The target was subunit IIA of a PTS lactose/cellobiose transporter from Bacilli, and the site was a largely helical surface of this protein. The binder was a 121-residue nanobody, numbered sequentially rather than by an antibody scheme. All structures and binding outcomes described here were computed, not measured.

Target sequence: MEASKNGADKLNELSMNILVHAGNARNFMVQGLQIVETENNYNKAEKLMDKAHKEIVVAHGLQTETLQKEAMGRSIRYSVLFCHAQDTLMTAQSEILIAKHLIKLCKSKSIKEKSDIHD

Starting nanobody: QVQLVESGGALVQPGGSLRLSCAASGFTEDVLWARWYRQAPGKEREWVAGISYVTGNTKYEDSVKGRFTISRDDARNTVYLQMNSLKPEDTAVYYCAKLAIDEDFRIYEYWGQGTQVTVSS

Predicted starting complex, target first:
């Protein structure tokens, strides 16, 4: 039996859980953007983005548990799946950060258009 | 503004027990973990114990396993370190730290001022 079999199983399980939460975050983000595209309900879109944010927080929590081993001076073996999970988490986070600000910008421009009409 | 304040440090005989507290205030971010570190005179600061706010999992440095227990009380915004079977090598300033993430995914590490634990005859 390989000496690191249980460690590899745990890292793979952790990596898959990170991927699930990052995917959930993207799904909530897409729903929020679709609300902006099809409705004028920025509050609903922002609530969906809050759900996306919370999924990213969970994914970061799972990631930091893995990184604790290196902080304690123990090495983490290379894993393509863990690298993929980290890449997916960071790209999803970047997308959600931008989407949050896009929604705020769309909301701000909508208010200015209404104000200009009254002037 | 975030503040972490440790308390409970004292002079204790070998074999004794202490409970350290880390009271937090002013947090608006999501906390990812809380940890205890310690620094003995002339040594580098070392990690002692940690608790994940996401999973609830706890982890311990090998030399304190079975003797120290980290826990949290969310109602009081407080993290504890129960220290049993204390040894002279546990003598140090103990610091609590929290890692948090804000609405824009910025990560912040917050530290308390430390509390002195002295184990001697």
């Amino acid at each position: 039996m390989e000496a690191s079999k249980n460690g590899a199983d745990k890292l793979n399980e952790l990596s898959m859980n990170i991927l699930v939460h990052a995917g959930n975050a993207r799904n909530f983000m897409v729903q929020g953007l679709q609300i902006v595209e099809t409705e004028n309900n920025y509050n609903k879109a922002e609530k969906l983005m809050d759900k996306a944010h919370k999924e990213i927080v969970v994914a970061h929590g799972l990631q930091t548990e893995t990184l604790q081993k290196e902080a304690m001076g123990r090495s983490i073996r290379y894993s393509v799946l863990f690298c993929h999970a980290q890449d997916t988490l960071m790209t999803a986070q970047s997308e959600i950060l931008i989407a949050k600000h896009l929604i705020k910008l769309c909301k701000s421009k909508s208010i200015k258009e209404k104000s200009d009409i009254h002037d | 503004q975030v503040q972490l304040v440790e308390s409970g440090g004292a002079l204790v005989q070998p074999g004794g027990s202490l409970r350290l507290s880390c009271a937090a205030s002013g947090f608006t971010e999501d906390v990812l973990w809380a940890r205890w570190y310690r620094q003995a005179p002339g040594k580098e600061r070392e990690w002692v114990a940690g608790i994940s706010y996401v999973t609830g999992n706890t982890k311990y440095e090998d030399s304190v396993k079975g003797r120290f227990t980290i826990s949290r009380d969310d109602a009081r915004n407080t993290v504890y370190l129960q220290m049993n079977s204390l040894k002279p090598e546990d003598t140090a300033v103990y610091y609590c730290a929290k890692l948090a993430i804000d609405e824009d995914f910025r990560i912040y590490e917050y530290w308390g001022q430390g509390t002195q634990v002295t184990v001697s005859s």

Replacements always refer to the binder, and each variant was compared with the working design, the best one up to that point.

## Variant 1

G56->N, in CDR2, left predicted affinity about unchanged. Neither glycine nor asparagine made lasting contact with the target, which probably explains the tolerance. The starting nanobody remained the working design.

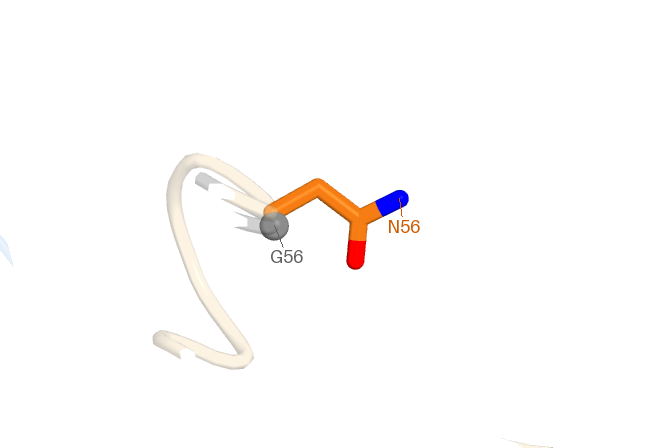
G56->N, with no target residue near enough to draw; close-ups show the old side chain in gray, the new one in orange and target residues in blue. Each close-up shows one of several predicted models, with close polar atoms joined by dashes; the text counts only contacts that most of the models share.

## Variant 2

D102->S with F105->S, both in CDR3, ranked far lower. D102 had only grazed target H53, but F105 had nestled against target H53, I56, Q93, I96 and L97. The variant could not be placed reliably on the target. Removing the ring from this largely hydrophobic patch was a plausible cause, although the replacements were not separated.

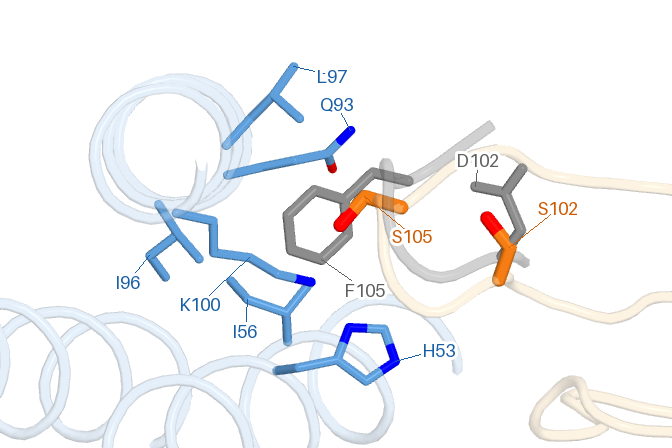
F105->S and D102->S with target H53, I56, Q93, I96, L97 and K100.

## Variant 3

With I101->Y in CDR3, the nanobody was predicted to bind more weakly. Isoleucine had rested against target V57 and H60; tyrosine added a hydrogen bond to H60 but lost V57. Binder L32 and W33 also lost packing, suggesting that the larger ring disturbed the surrounding fit.

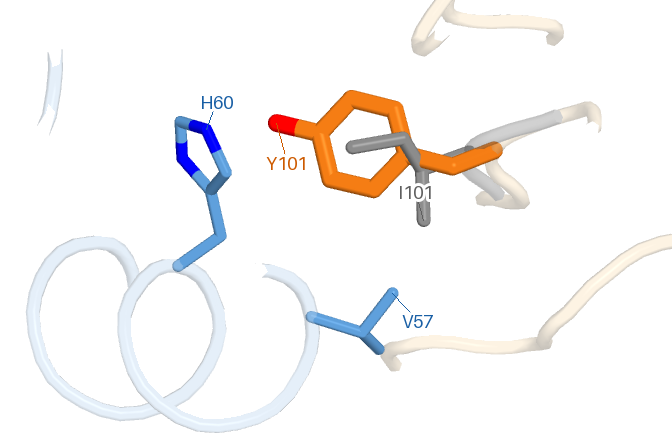
I101->Y beside target V57 and H60.

## Variant 4

Combining V54->M in CDR2 with I101->H decreased predicted affinity sharply. V54 had lain against target V58 and G61, and I101 against target V57 and H60. No dependable complex emerged, so a preference for compact, branched side chains along this helix was only an inference.

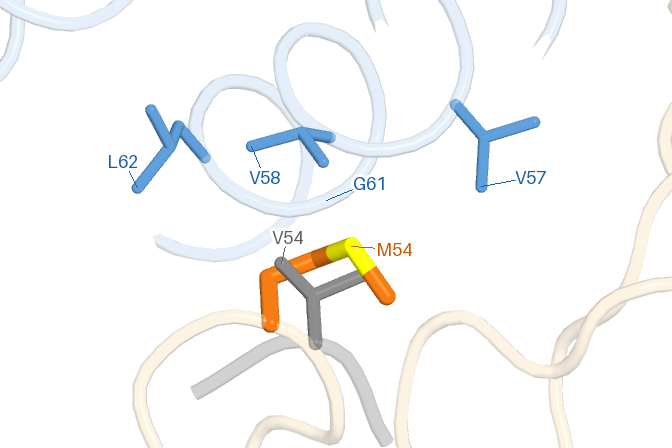
V54->M near target V57, V58, G61 and L62.

## Variant 5

L32->V in CDR1, together with F105->H, was computed to be strongly unfavorable. L32 had contacted target H60, and the variant's binding geometry was uncertain. Valine has less reach than leucine and histidine is more polar than phenylalanine, so either could have weakened the packing.

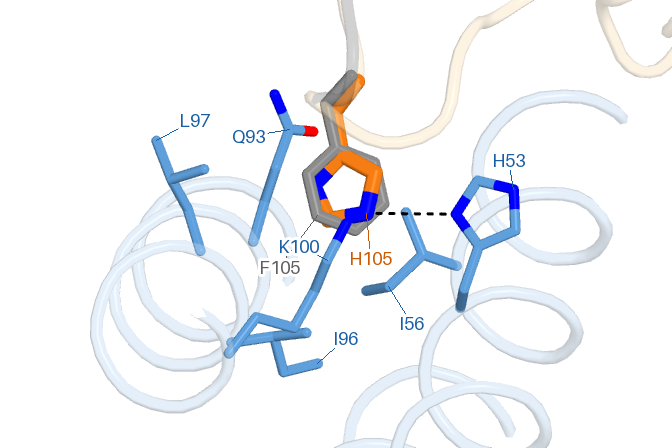
F105->H among target H53, I56, Q93, I96, L97 and K100.

## Variant 6

The variant carrying L32->W and, in CDR2, G50->R ranked far lower. L32 had met target H60, while G50 had just brushed target Q68. Both replacements added considerable bulk and may have crowded the interface, but there was no trustworthy model to confirm this.

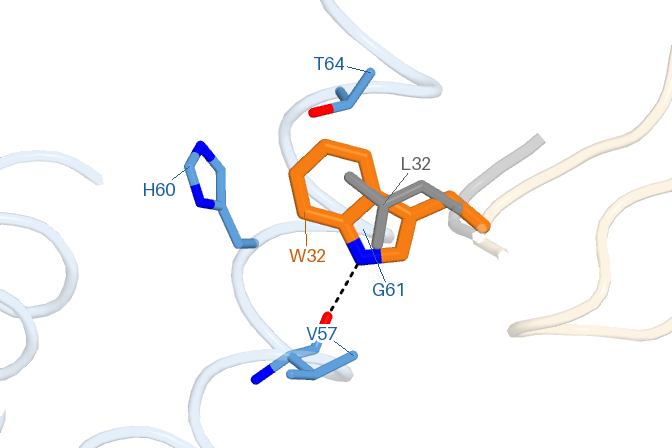
L32->W with target V57, H60, G61 and T64.

## Variant 7

V54->L lowered predicted affinity. Leucine kept valine's contacts with target V58 and G61 and also reached L62, but binder T55 no longer packed against target E65. The longer side chain may have gained its extra contact at the expense of the loop's fit.

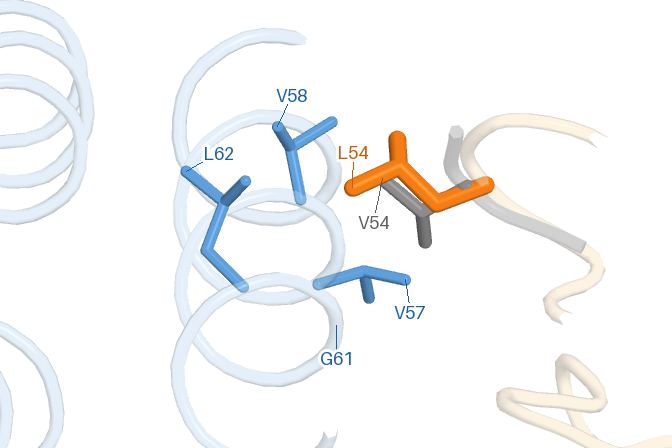
V54->L beside target V57, V58, G61 and L62.

## Variant 8

Predicted affinity was much lower with D30->Y in CDR1 and S52->I in CDR2. D30 had leaned on target V57, and S52 had hydrogen-bonded to target E65. The new contacts could not be assigned with confidence. Isoleucine cannot supply serine's hydrogen bond and tyrosine needs more room than aspartate, so either may have contributed.

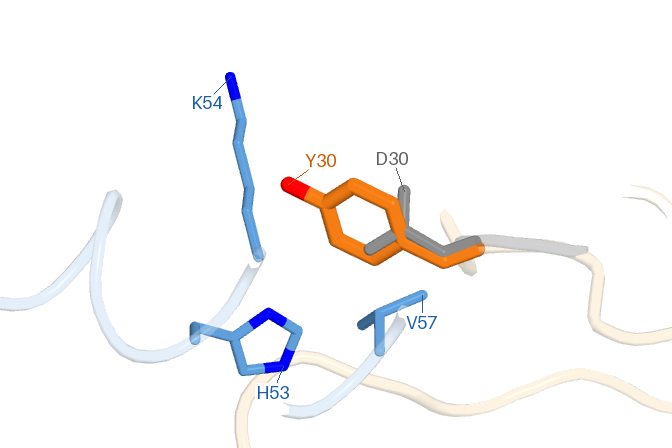
D30->Y near target H53, K54 and V57.

## Variant 9

With I107->Y in CDR3, the nanobody was predicted to bind more tightly. Isoleucine had scarcely reached target H60, whereas tyrosine packed against target H60 and T64 and hydrogen-bonded to H60 and Q63. A ring tipped with a hydroxyl apparently suited this polar stretch of helix. Elsewhere, binder K59 gained a salt bridge with target E65 and binder R35 a hydrogen bond to target Q68, while binder T55 and W33 lost contacts. This variant became the working design.

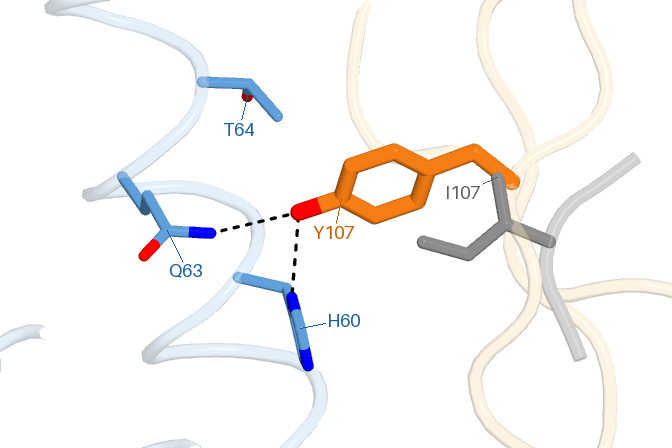
I107->Y with target H60, Q63 and T64.

## Variant 10

R106->E and E109->D, both in CDR3, were together computed to be favorable. Neither position engaged the target steadily before or after, so direct contacts did not explain the gain. Binder W33 added packing against target E65 and Q68, and binder W47 against target A71, although the recently gained K59 salt bridge and R35 hydrogen bond disappeared. Both replacements were carried forward.

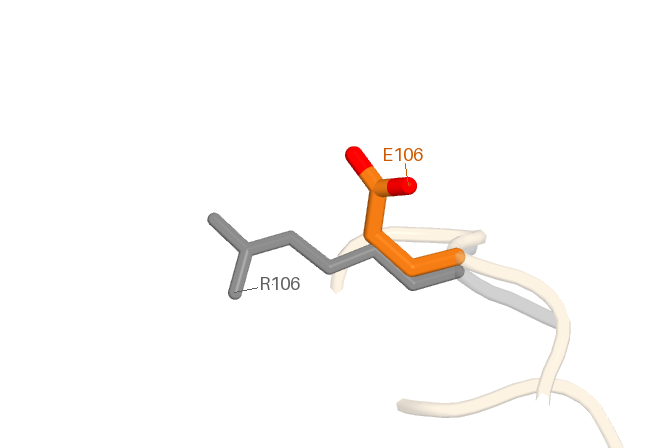
R106->E, with no target residue close enough to show.

## Variant 11

W33->Y in CDR1, paired with I101->K, greatly decreased predicted affinity. W33 had hydrogen-bonded to target T64 and the G61 backbone while lying against E65 and Q68. The variant had no reliable placement. A smaller ring might not span those contacts, and lysine would bring a charge toward the nonpolar target V57.

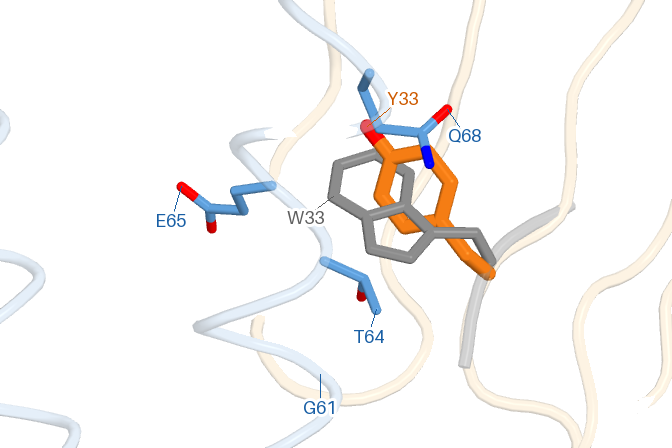
W33->Y, laid onto the earlier design's pose, with target G61, T64, E65 and Q68.

## Variant 12

E29->L in CDR1 with N57->D in CDR2 ranked higher. N57 had only skimmed target E65, and E29, L29 and D57 made no persistent target contact. The binder's K59 salt bridge and R35 hydrogen bond returned, as did packing of binder W33 against target T64. The benefit was probably indirect and could not be assigned to either replacement. Both entered the working design.

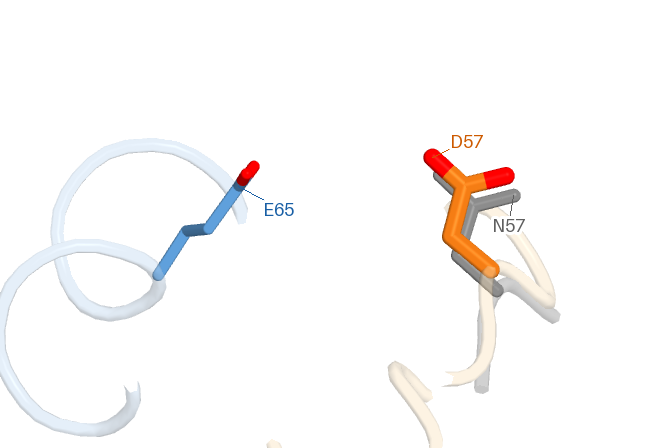
N57->D near target E65.

## Variant 13

I101->Q was computed to be strongly unfavorable. Like tyrosine earlier, glutamine hydrogen-bonded to target H60 but gave up target V57, and binder W33 again lost packing against target T64. These two single replacements suggested that isoleucine's nonpolar fit was worth more here than an added hydrogen bond.

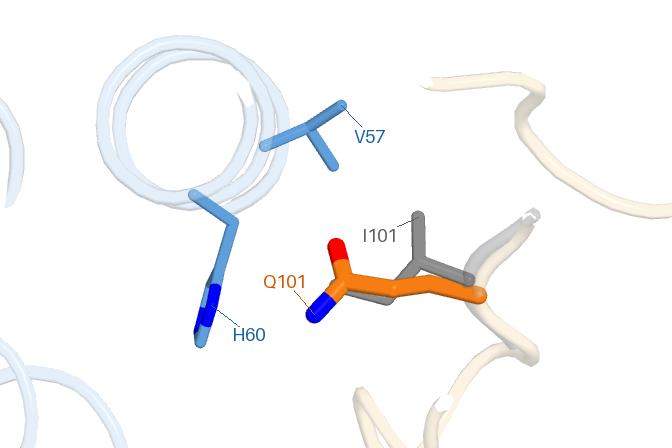
I101->Q beside target V57 and H60.

## Variant 14

The nanobody bearing W33->S and V54->Y was predicted to bind much more weakly. Serine offered only a hydrogen bond to target Q68 in place of tryptophan's broad contacts, and tyrosine kept target V58 but lost G61. Binder R35 and W47 also lost their hydrogen bonds to target Q68. Both positions may depend on side-chain size, with one now too small and the other too large.

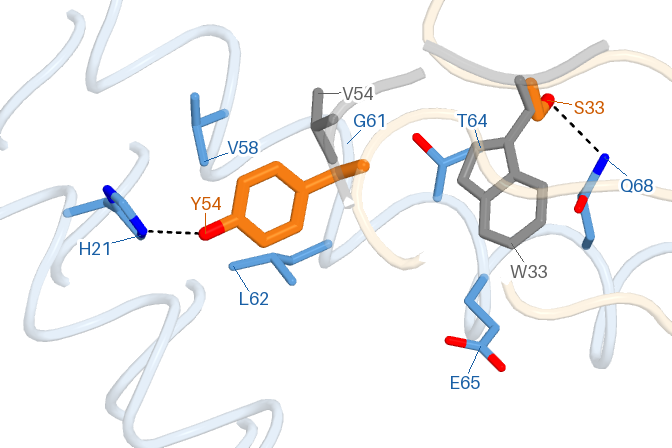
V54->Y and W33->S with target residues including V58, G61, T64, E65 and Q68.

## Variant 15

Predicted affinity decreased steeply with L32->G and, in CDR3, E103->Y. L32 had covered target H60 and G61, whereas E103 had made only glancing contact with target H53, L97 and K100. The resulting complex was too uncertain to interpret. Glycine would remove packing and could loosen CDR1, but an effect of the tyrosine could not be excluded.

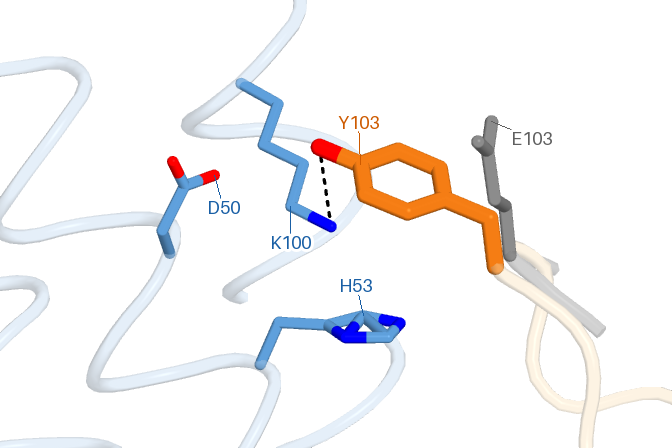
E103->Y near target D50, H53 and K100.

## Variant 16

D57->S combined with the reversion Y107->I ranked far lower. Serine gained a hydrogen bond to target E65. Isoleucine still touched target H60, but lacked tyrosine's hydrogen bonds to H60 and Q63 and its packing against T64. Given variant 9, losing the tyrosine probably contributed, although the serine's own effect was unknown.

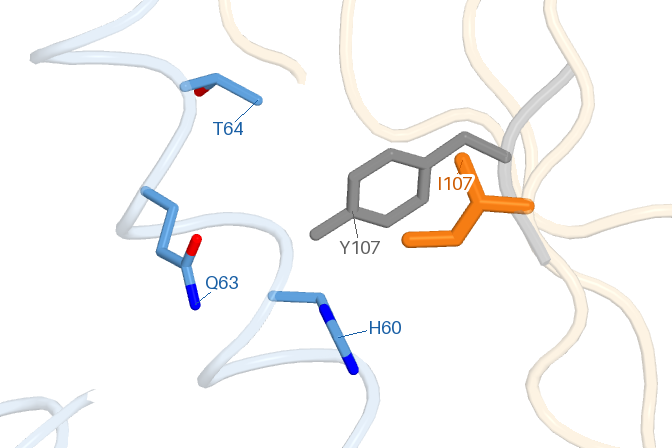
Y107->I with target H60, Q63 and T64.

## Variant 17

W33->Q with Y107->H gave a much lower predicted affinity. Glutamine hardly reached target T64 and Q68, and histidine retained only the hydrogen bond to target H60. Binder R35 and W47 lost contacts as well. The smaller polar side chains apparently could not replace the packing surface of the two large rings.

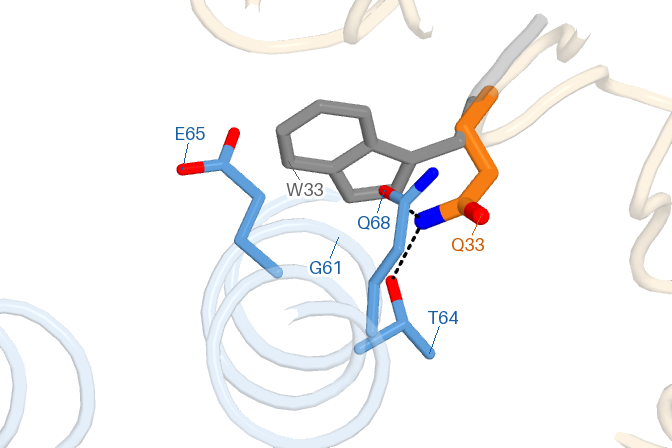
W33->Q beside target G61, T64, E65 and Q68.

## Variant 18

K59->E in CDR2 together with F105->R was computed to be highly unfavorable. K59 had formed a salt bridge with target E65, and F105 had sat against target H53, I56, Q93 and L97. No convincing binding arrangement was found. Glutamate could repel target E65, and arginine would put a charge in a largely hydrophobic patch.

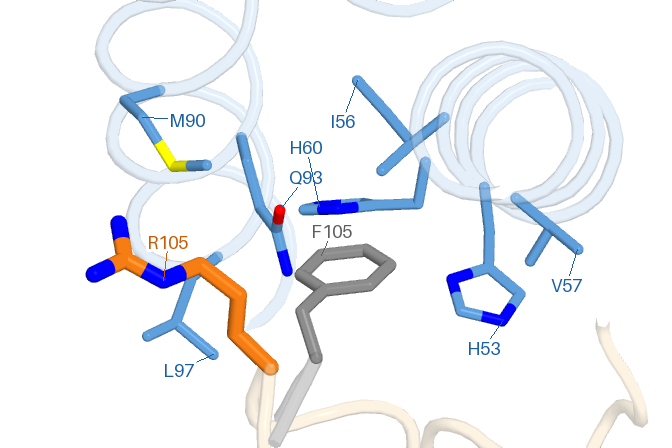
F105->R among target H53, I56, V57, H60, M90, Q93 and L97.

## Final design and target preferences

The best design was variant 12, which carried E29->L, N57->D, R106->E, I107->Y and E109->D and ranked far higher than the starting nanobody.

Final sequence: QVQLVESGGALVQPGGSLRLSCAASGFTLDVLWARWYRQAPGKEREWVAGISYVTGDTKYEDSVKGRFTISRDDARNTVYLQMNSLKPEDTAVYYCAKLAIDEDFEYYDYWGQGTQVTVSS

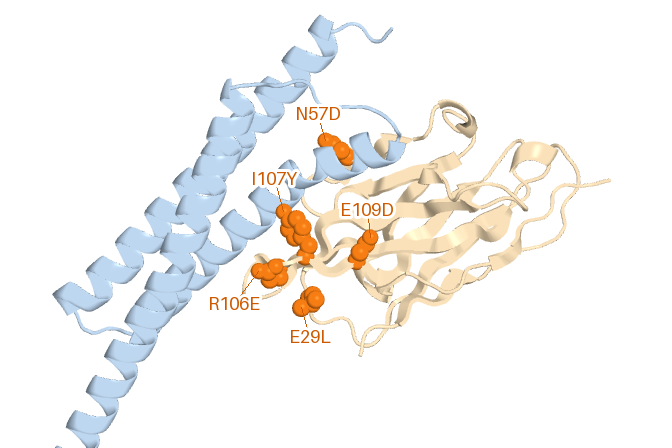
The final complex, with the target in pale blue, the binder in pale orange and side chains that differ from the start as orange spheres.

The predictions favored a binder that matched the target's nonpolar patches with nonpolar side chains of suitable size. In the confidently modelled final interface, binder F105 lay against target I56 and L97, binder I101 against target V57 and H60, binder V54 against target V58 and G61, and binder L32 against target H60 and G61. The more polar stretch suited large aromatics that both pack and hydrogen-bond: binder Y107 at target H60, Q63 and T64, and binder W33 between target G61 and Q68. Binder R35 and W47 also bonded to target Q68, while binder K59 and D62 formed salt bridges with target E65 and R74, respectively.

The evidence was clearest for tyrosine at 107, isoleucine at 101 and valine at 54, where single replacements were compared; support for L32, W33, K59 and F105 came from paired changes. The predictions argued against trading packing at 101 for a hydrogen bond, enlarging residue 54, shrinking the interface aromatics, or making residue 105 polar or charged. They also left room for gains at loop positions with little or no direct target contact.